Designing an antibody Fv against an Actinokineospora AMED_5909 family protein

The target is an AMED_5909 family protein from Actinokineospora, or possibly one domain of it.

Target sequence: MKKVKEPRTLAEAHELLSPLCPGQDRPLAERLAFYRRSVQVYERIAEIDRAHHHEALYWVGRERAKAEEIEGRIRQQREVSGRVDSAG

Starting antibody: VH: QVKLVQSGAEVKKPGASVKVSCKASGYTFTRYAHAWVRQAPGQGLEWIGEIFLKKGYTNYAQKFQGRATMTADTSTSTVYMELSSLRSEDTAVYYCARSTFKFGGMDVWGQGTTVTVSS VL: DIQMTQSPSSLSASVGDRVTITCQASQDIHGDVNWYQQKPGKAPKLLIYYTDRLASGVPSRFSGSGSGTDYTFTISSLQPEDIATYYCQQYGSFPFTFGGGTKVEIK

Predicted starting complex, target first:
């Protein structure tokens, strides 16, 4: 099994993550896991690729916003399911 | 009331520079990115770039790199865009817009500033 | 740069018709697409962000969909006030780019 090479530049991070991004029709848990990983990758790039520090932080913010939106959807689904399950 | 108010129309000769201002009100200025978009007569929209006040840098489309300069003054909640070495093809309406940094949507737009470049 | 190919460039439809506009990106943009309405002499107005999210105050007859490189904007029942030019815009990569626009008219 090939090991995934850790990116060291912003460009390498984009090239690693873009093909791994799940489609919008994929399960919320799968999408959330991707965006959480994406945040971690860009956070590390911000510290390593100093010439692109601020641009990497831009991408951290965007990927975090997508993760937060998905987290909200998952909470909404659990709240609806909990109400249905507790109607006894 | 959330709004962006831009400076007035400009008429310039080729080779000159123009600086357009965009004053924000009704929201916390430093929490948003601000973008500049232009539209030549009868043409579509063209993104020039944006400034990230909280992040401390700018991004420009390659076409404008070296000619466009964006700055901001937080004490007056105003963003500026200066375009140098003007040509006739720079004739356009120039818009500033507030960008929701997280989803890249420009949700509040200024009224536009017409810049005319003619000899 | 990511090119956004928007079609059609113009269309005419009757009040009540379903109107469909498409944008194709030159590479996968992972749903990072917005749609704007621009009426003559006015600034653009954001209608849809992130593929299918309605902006605040936008009527529900407007919708978006798509994935990968192919995205669609729909007006379910065209109204007289929807006469405008519509633009897609990608934000998946810098620089952000717009489609060429679609002028919608009432016939």
């Amino acid at each position: 099994m090939k090991k995934v090479k850790e990116p060291r530049t912003l460009a390498e991070a984009h090239e690693l993550l873009s093909p791994l991004c799940p489609g919008q029709d994929r399960p919320l848990a799968e999408r959330l896991a991707f965006y959480r990983r994406s945040v971690q990758v860009y956070e590390r790039i911000a510290e390593i690729d100093r010439a692109h520090h601020h641009e990497a932080l831009y991408w951290v913010g965007r990927e975090r916003a997508k993760a937060e939106e998905i987290e909200g959807r998952i909470r909404q689904q659990r709240e609806v399911s909990g109400r249905v399950d507790s109607a006894g | 009331q959330v709004k962006l108010v831009q400076s007035g129309a400009e008429v310039k000769k080729p080779g000159a520079s123009v600086k357009v201002s965009c004053k924000a009100s009704g929201y916390t200025f430093t929490r948003y990115a601000h973008a500049w978009v232009r539209q030549a007569p009868g043409q579509g929209l063209e993104w020039i770039g944006e400034i990230f006040l909280k992040k401390g840098y700018t991004n420009y489309a390659q076409k404008f790199q070296g000619r466009a300069t964006m700055t901001a003054d937080t004490s007056t909640s105003t963003v500026y865009m200066e375009l140098s070495s003007l040509r006739s093809e720079d004739t356009a309406v120039y818009y500033c817009a507030r960008s929701t940094f997280k989803f890249g949507g420009m949700d509040v737009w200024g009224q536009g500033t017409t810049v005319t470049v003619s000899s | 740069d990511i090119q956004m190919t928007q079609s059609p460039s113009s269309l005419s439809a009757s009040v009540g018709d379903r109107v469909t506009i498409t944008c194709q990106a030159s590479q996968d943009i992972h749903g990072d697409v917005n749609w704007y309405q621009q009426k003559p002499g006015k600034a653009p107005k954001l209608l849809i962000y992130y593929t299918d999210r309605l902006a605040s105050g936008v009527p529900s007859r407007f919708s978006g969909s798509g994935s990968g490189t192919d995205y669609t904007f729909t007006i379910s029942s065209l109204q007289p006030e929807d006469i405008a030019t519509y633009y897609c815009q990608q934000y998946g990569s810098f620089p952000f780019t717009f489609g060429g626009g679609t002028k919608v008219e009432i016939k």

The site is mostly helical. It runs from H54 to R73, with S18, R31, Y35 and the loop residues C21 and Q24 also taking part. Target residues carry no prefix, while H: and L: mark the binder's heavy and light chains. Numbering is sequential along each chain and follows no antibody scheme. All structures and outcomes here are computed, so each verdict comes from a prediction and not an experiment. Each round makes replacements in the incumbent, the best design so far, and is compared with it.

1. Problem: L:D32 forms salt bridges with R62 and K66, and L:Y50 hydrogen-bonds to R31 and lies against K66. L:T51 hydrogen-bonds to Q24, and L:F96 grazes Y58 and R62. What does L:D32S/L:Y50I/L:T51P/L:F96L do? Solution: Predicted binding is reduced, and the starting design stays. The variant cannot be placed reliably. Losing the acid beside two basic residues may matter, but no single replacement can be blamed.

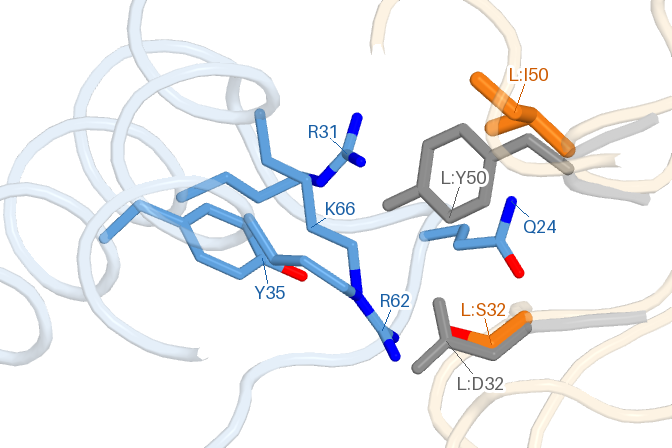
L:Y50I/L:D32S overlaid on the incumbent's pose near Q24, R31, Y35, R62 and K66, with old side chains gray, new ones orange and target residues blue. Throughout, dashed lines are the polar contacts of just the one model drawn; the text follows the consensus of the predictions, so the two can differ.

2. Problem: H:K55 makes a backbone hydrogen bond to H54. How does H:K55Y fare? Solution: Predicted binding is greatly improved, and the variant becomes the incumbent. The tyrosine keeps that bond and settles against L57 and Y58. Elsewhere, H:F101 gains contact with R62 and H:F103 with E69, while H:Y57 leaves H54. A broad ring probably covers the nonpolar patch better than a flexible, charged lysine does.

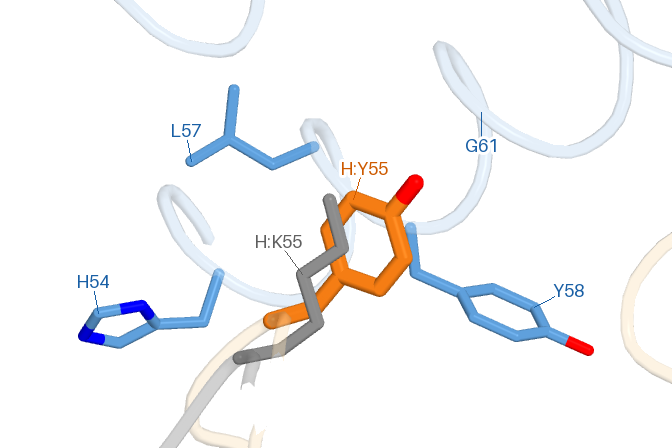
H:K55Y with H54, L57, Y58 and G61.

3. Problem: L:S93 only brushes W59. What follows from L:S93D? Solution: Predicted binding is essentially unchanged, and the replacement is not kept. Aspartate also just brushes W59, which suggests that this position is peripheral.

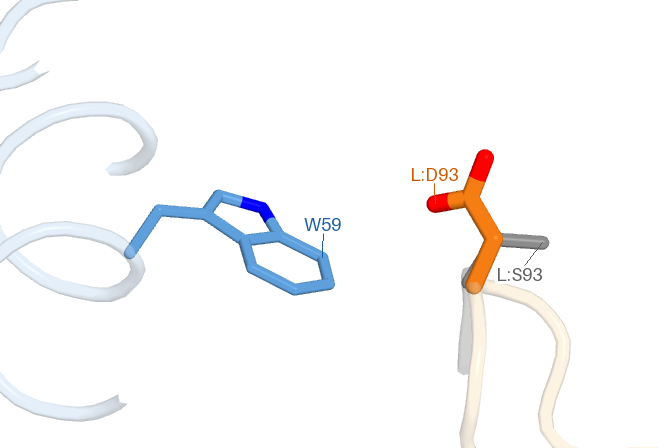
L:S93D beside W59.

4. Problem: H:Y55 contacts H54, L57 and Y58, and H:F101 rests on Y58, G61 and R62. H:S99 and H:T100 make no lasting contact. What about H:Y55H/H:S99I/H:T100N/H:F101Y? Solution: This is a much poorer predicted binder, with no dependable pose. Histidine may cover the nonpolar patch less well, or the other replacements may reshape the third heavy-chain loop.

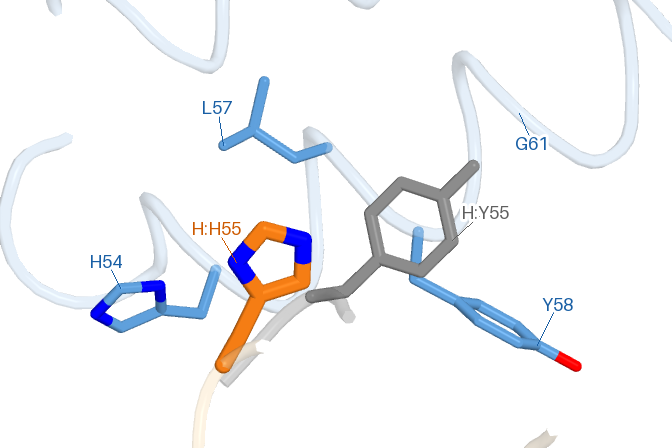
H:Y55H overlaid on the incumbent's pose near H54, L57, Y58 and G61.

5. Problem: L:R53 forms a salt bridge with E69 but sits near the similarly charged R73. What does L:R53K do? Solution: It leaves predicted binding about the same, so arginine stays. Lysine keeps the bridge and leans on E69, while H:F101 loses contact with R62. Either positive side chain seems to serve.

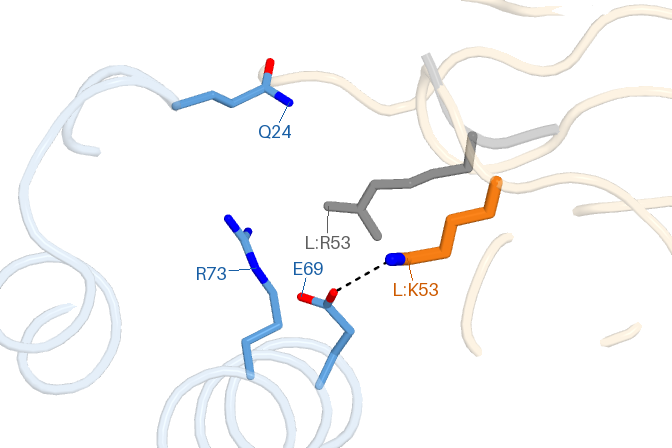
L:R53K with Q24, E69 and R73.

6. Problem: H:Y57 lies against Y58, and L:F94 against E55 and Y58. L:H30 hydrogen-bonds to S18 and touches C21, while L:D52 has no stable partner. How does H:Y57F/L:H30Y/L:D52S/L:F94L compare? Solution: Predicted binding is sharply reduced. With no reliable pose the cause is uncertain, though disrupting the histidine's bonds to S18 is one candidate.

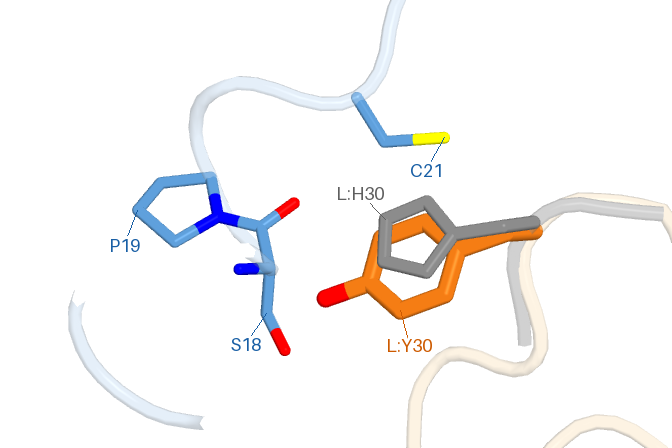
L:H30Y with S18, P19 and C21.

7. Problem: L:Y91 lies against R62 and makes a backbone hydrogen bond to it. What is the effect of L:Y91M? Solution: The variant is a far poorer predicted binder. The backbone bond survives, but the packing is lost. Aromatic rings pair well with arginine, and methionine apparently cannot reproduce the tyrosine's fit.

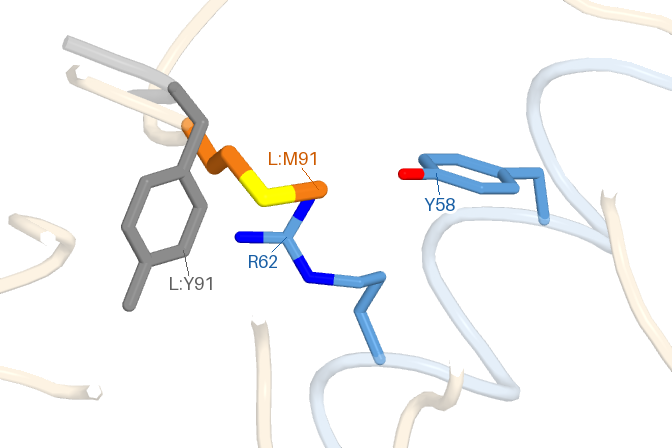
L:Y91M with Y58 and R62.

8. Problem: H:F101 rests on Y58, G61 and R62, H:K102 on A65, and H:F103 on E69. H:A33 makes no lasting contact. What comes of H:A33G/H:F101P/H:K102Q/H:F103Y? Solution: Predicted binding is improved, and all four replacements join H:K55Y in the incumbent. H:Q102 still meets A65 and H:Y103 only grazes E69, while H:G33 and H:P101 have no stable target partner. The new contacts belong to H:Y57, which now lies against H54 and E55 and hydrogen-bonds to E55. The benefit may therefore be indirect, and it cannot be assigned to one replacement.

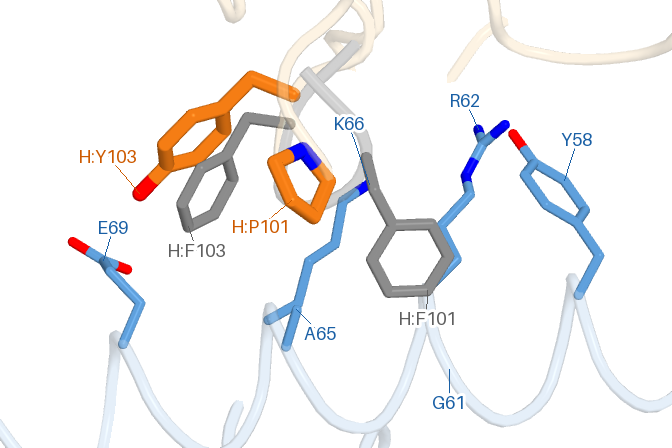
H:F101P/H:F103Y with Y58, G61, R62, A65, K66 and E69.

9. Problem: H:G56 skims H54, and L:F96 skims Y58 and R62. L:Y50 hydrogen-bonds to Q24 and R31 and touches K66, and L:T51 also bonds to Q24. What does H:G56I/L:Y50W/L:T51S/L:F96I do? Solution: Predicted binding is about unchanged, so the incumbent stays. H:I56 meets H54, L:W50 spreads over Y35, K66, E69 and I70, L:S51 keeps the Q24 bond, and L:I96 loses contact. H:P101 also reaches R62, and L:Y49 reaches E69. The added contacts may simply offset the lost tyrosine hydrogen bonds.

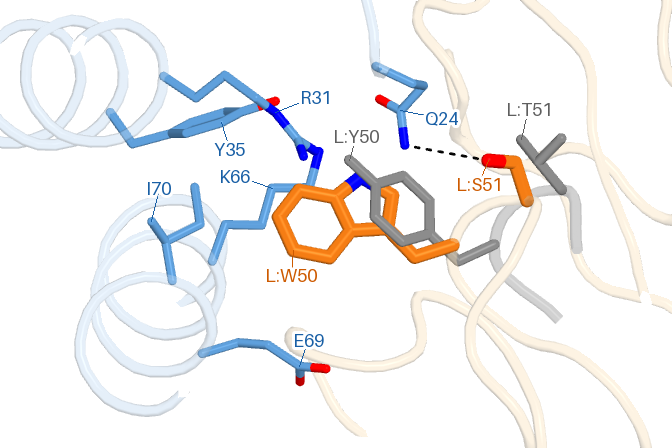
L:Y50W/L:T51S with Q24, R31, Y35, K66, E69 and I70.

10. Problem: L:H30 engages S18 and C21, L:G31 grazes Q24, L:T51 hydrogen-bonds to Q24, and L:F94 rests on Y58. How does L:H30N/L:G31H/L:T51L/L:F94Y fare? Solution: It is a much poorer predicted binder and cannot be placed with confidence. Lost hydrogen bonds or crowding near Q24 could be responsible.

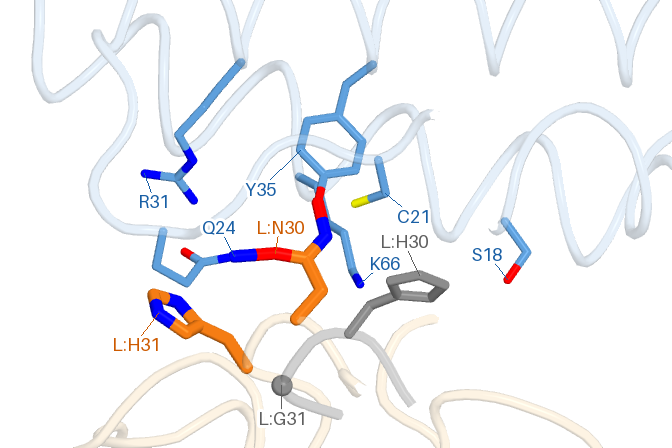
L:H30N/L:G31H with S18, C21, Q24, R31, Y35 and K66.

11. Problem: H:Y57 touches H54 and hydrogen-bonds to E55. L:H30 bonds to S18, L:G31 brushes Q24, and L:T51 bonds to Q24. What follows from H:Y57L/L:H30Q/L:G31N/L:T51S? Solution: Predicted binding is greatly reduced. H:L57 lies against E55 and Y58, L:Q30 against S18 and C21, and L:N31 against Q24, which L:S51 only skims. The hydrogen bonds of the replaced residues are gone, as is that from L:Y50 to R31. Packing alone apparently does not make up for them.

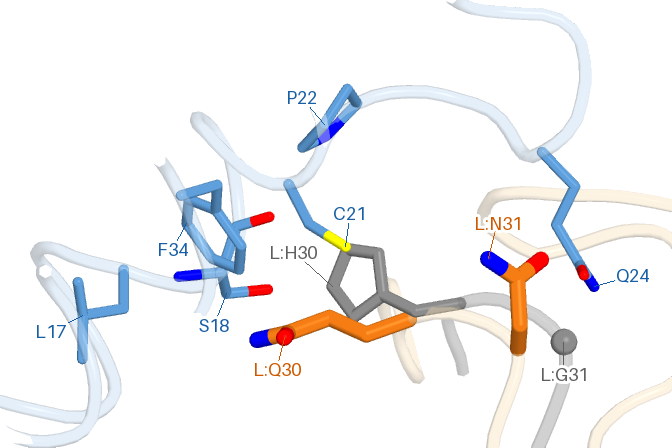
L:H30Q/L:G31N with L17, S18, C21, P22, Q24 and F34.

12. Problem: H:Y57 covers H54 and E55 and hydrogen-bonds to the latter. What does H:Y57G do? Solution: It makes a far poorer predicted binder. Glycine scarcely reaches H54, H:Y55 loses its backbone bond to H54, and L:R53 comes near the positive R31. The tyrosine probably helps seat its loop as well as making contacts of its own.

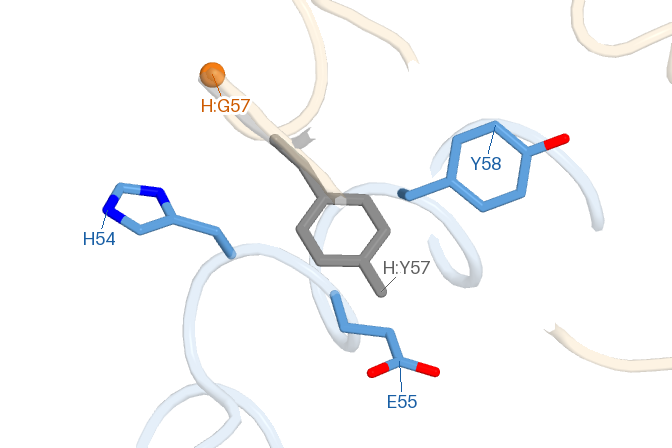
H:Y57G with H54, E55 and Y58.

13. Problem: H:Y57 engages H54 and E55, and L:Y50 engages Q24, R31 and K66. L:T51 bonds to Q24, and L:Y91 rests on R62. What about H:Y57D/L:Y50R/L:T51Y/L:Y91E? Solution: Predicted binding is strongly reduced. L:R50 gains a salt bridge with E69 and L:Y51 leans on Q24, but H:D57 keeps only H54 and L:E91 only the backbone bond to R62. The new bridge seemingly cannot repay what the three original tyrosines supply.

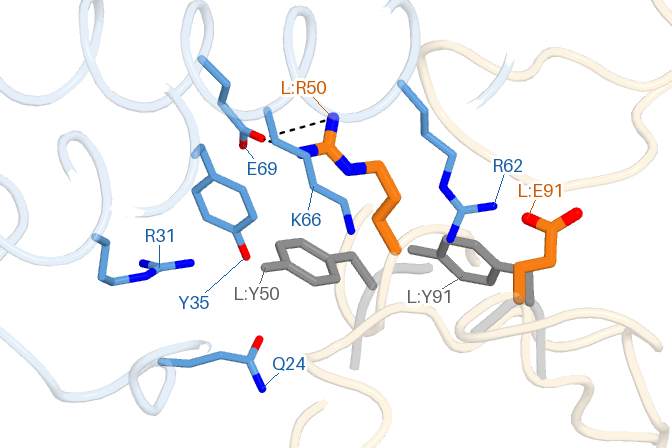
L:Y50R/L:Y91E with Q24, R31, Y35, R62, K66 and E69.

14. Problem: H:F52 rests on Y58, and H:Y55 bonds to H54 and covers L57, Y58 and G61. L:G31 grazes Q24, and L:T51 bonds to it. How does H:F52W/H:Y55L/L:G31F/L:T51Q compare? Solution: The variant is a poorer predicted binder. H:W52 keeps Y58, H:L55 keeps all but G61, and L:F31 meets G23 and Q24. L:Q51 only brushes Q24, and L:Y50 loses its R31 bond. Thinner coverage and lost hydrogen bonds may both contribute.

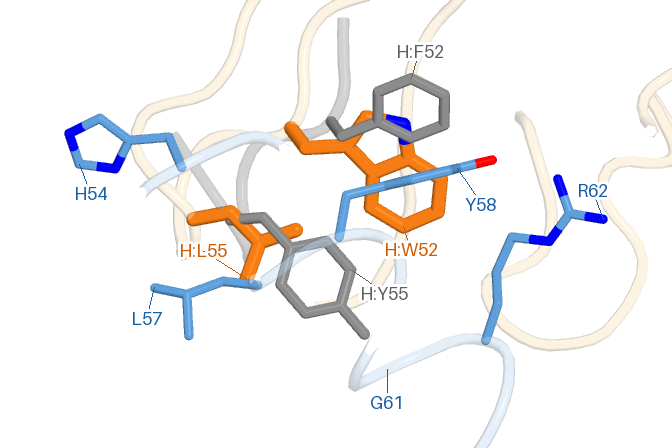
H:Y55L/H:F52W with H54, L57, Y58, G61 and R62.

15. Problem: H:G56 makes glancing contact with H54. What is the effect of H:G56L? Solution: Predicted binding is reduced. Leucine now sits against H54, so the contacts do not explain the result. The loop may prefer glycine's backbone freedom, although isoleucine brings no net penalty alongside the other replacements of round 9.

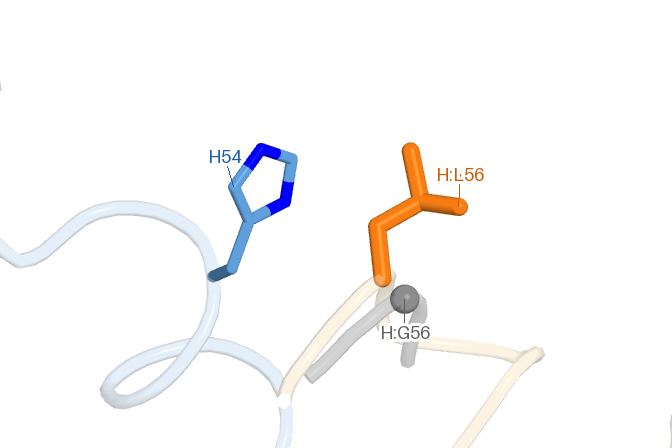
H:G56L beside H54.

16. Problem: H:F52 lies against Y58, L:H30 hydrogen-bonds to S18, L:G31 skims Q24, and L:Y91 rests on R62. What comes of H:F52I/L:H30T/L:G31Q/L:Y91W? Solution: The result is a much poorer predicted binder. H:I52 keeps Y58, L:Q31 bonds to the Q24 backbone, and L:W91 meets R62 and K66. L:T30 touches S18 and C21 without hydrogen bonds, L:Y50 swaps R31 for Y35, and L:T51 loses its Q24 bond. The rearranged polar network is probably a worse fit despite its new contacts.

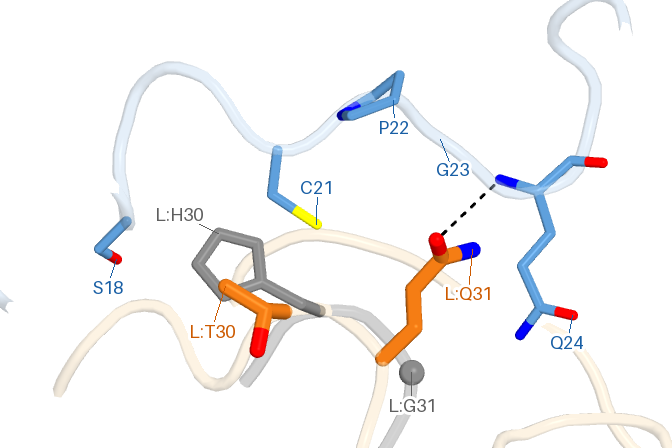
L:H30T/L:G31Q with S18, C21, P22, G23 and Q24.

17. Problem: H:Y55 contacts H54, L57, Y58 and G61, and L:D32 pairs with R62 and K66. L:T51 bonds to Q24, and L:S93 brushes W59. What does H:Y55M/L:D32W/L:T51Y/L:S93L do? Solution: Predicted binding is greatly reduced, and no trustworthy pose emerges. Putting bulky tryptophan in place of the salt-bridging acid is a plausible cause, but it is not tested alone.

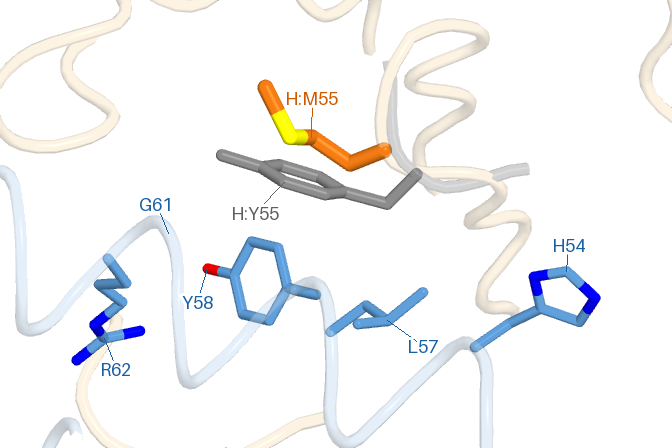
H:Y55M overlaid on the incumbent's pose near H54, L57, Y58, G61 and R62.

18. Problem: H:Y57 lies against H54 and E55 and hydrogen-bonds to E55. How does H:Y57L fare by itself? Solution: It gives a poorer predicted binder. Leucine touches E55 and Y58 but cannot make the hydrogen bond, and a new salt bridge from L:D52 to R73 does not compensate. The loss is milder than with glycine, probably because some packing remains. It is also milder than in round 11, which suggests that the light-chain replacements there carry their own cost.

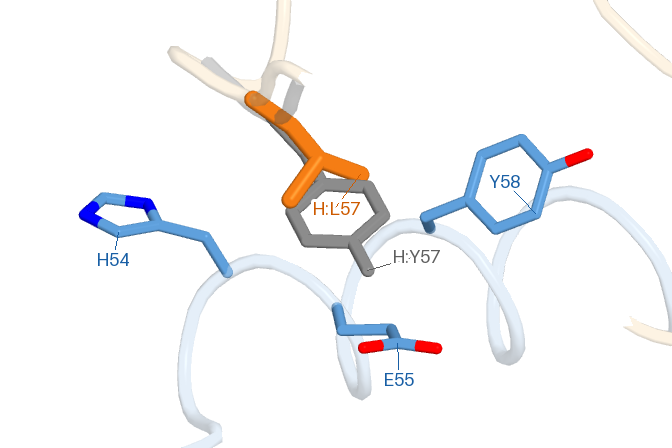
H:Y57L with H54, E55 and Y58.

The best design is the incumbent from round 8, carrying H:A33G/H:K55Y/H:F101P/H:K102Q/H:F103Y. It is a far better predicted binder than the start, and its interface is modelled with confidence.

Final antibody: VH: QVKLVQSGAEVKKPGASVKVSCKASGYTFTRYGHAWVRQAPGQGLEWIGEIFLKYGYTNYAQKFQGRATMTADTSTSTVYMELSSLRSEDTAVYYCARSTPQYGGMDVWGQGTTVTVSS VL: DIQMTQSPSSLSASVGDRVTITCQASQDIHGDVNWYQQKPGKAPKLLIYYTDRLASGVPSRFSGSGSGTDYTFTISSLQPEDIATYYCQQYGSFPFTFGGGTKVEIK

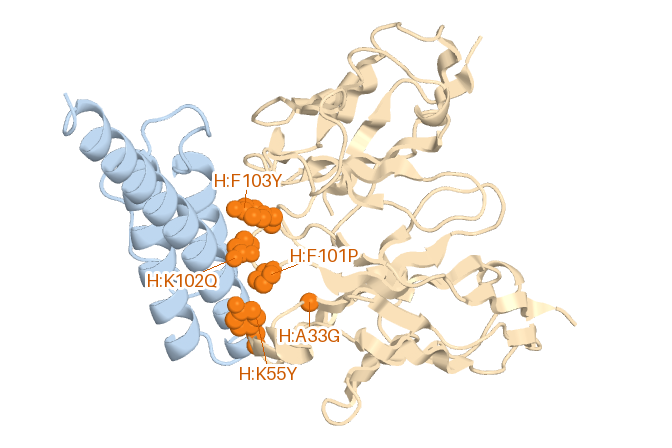
The whole final complex, with the target pale blue, the binder pale orange and side chains that differ from the start as orange spheres.

On the heavy chain, the predictions favor aromatic cover for the target helix from H54 to G61. Tyrosine at H:55 covers L57, Y58 and G61, and tyrosine at H:57 combines packing with a hydrogen bond to E55. On the light chain they favor tyrosine at L:91, against R62. Single replacements support all three choices. H:G33, H:P101, H:Q102 and H:Y103 are favored as a set.

Evidence from combined replacements is less certain. It favors keeping histidine at L:30 for S18, an acid at L:32 for R62 and K66, an aromatic at L:50, a small hydroxyl side chain at L:51 for Q24, and the phenylalanines at H:52 and L:94 against Y58. Arginine or lysine at L:53 can pair with E69, and L:93 accepts serine or aspartate. The predictions argue against stripping the key rings, placing leucine at H:56, or giving up the hydrogen bonds to S18 and E55 for packing alone.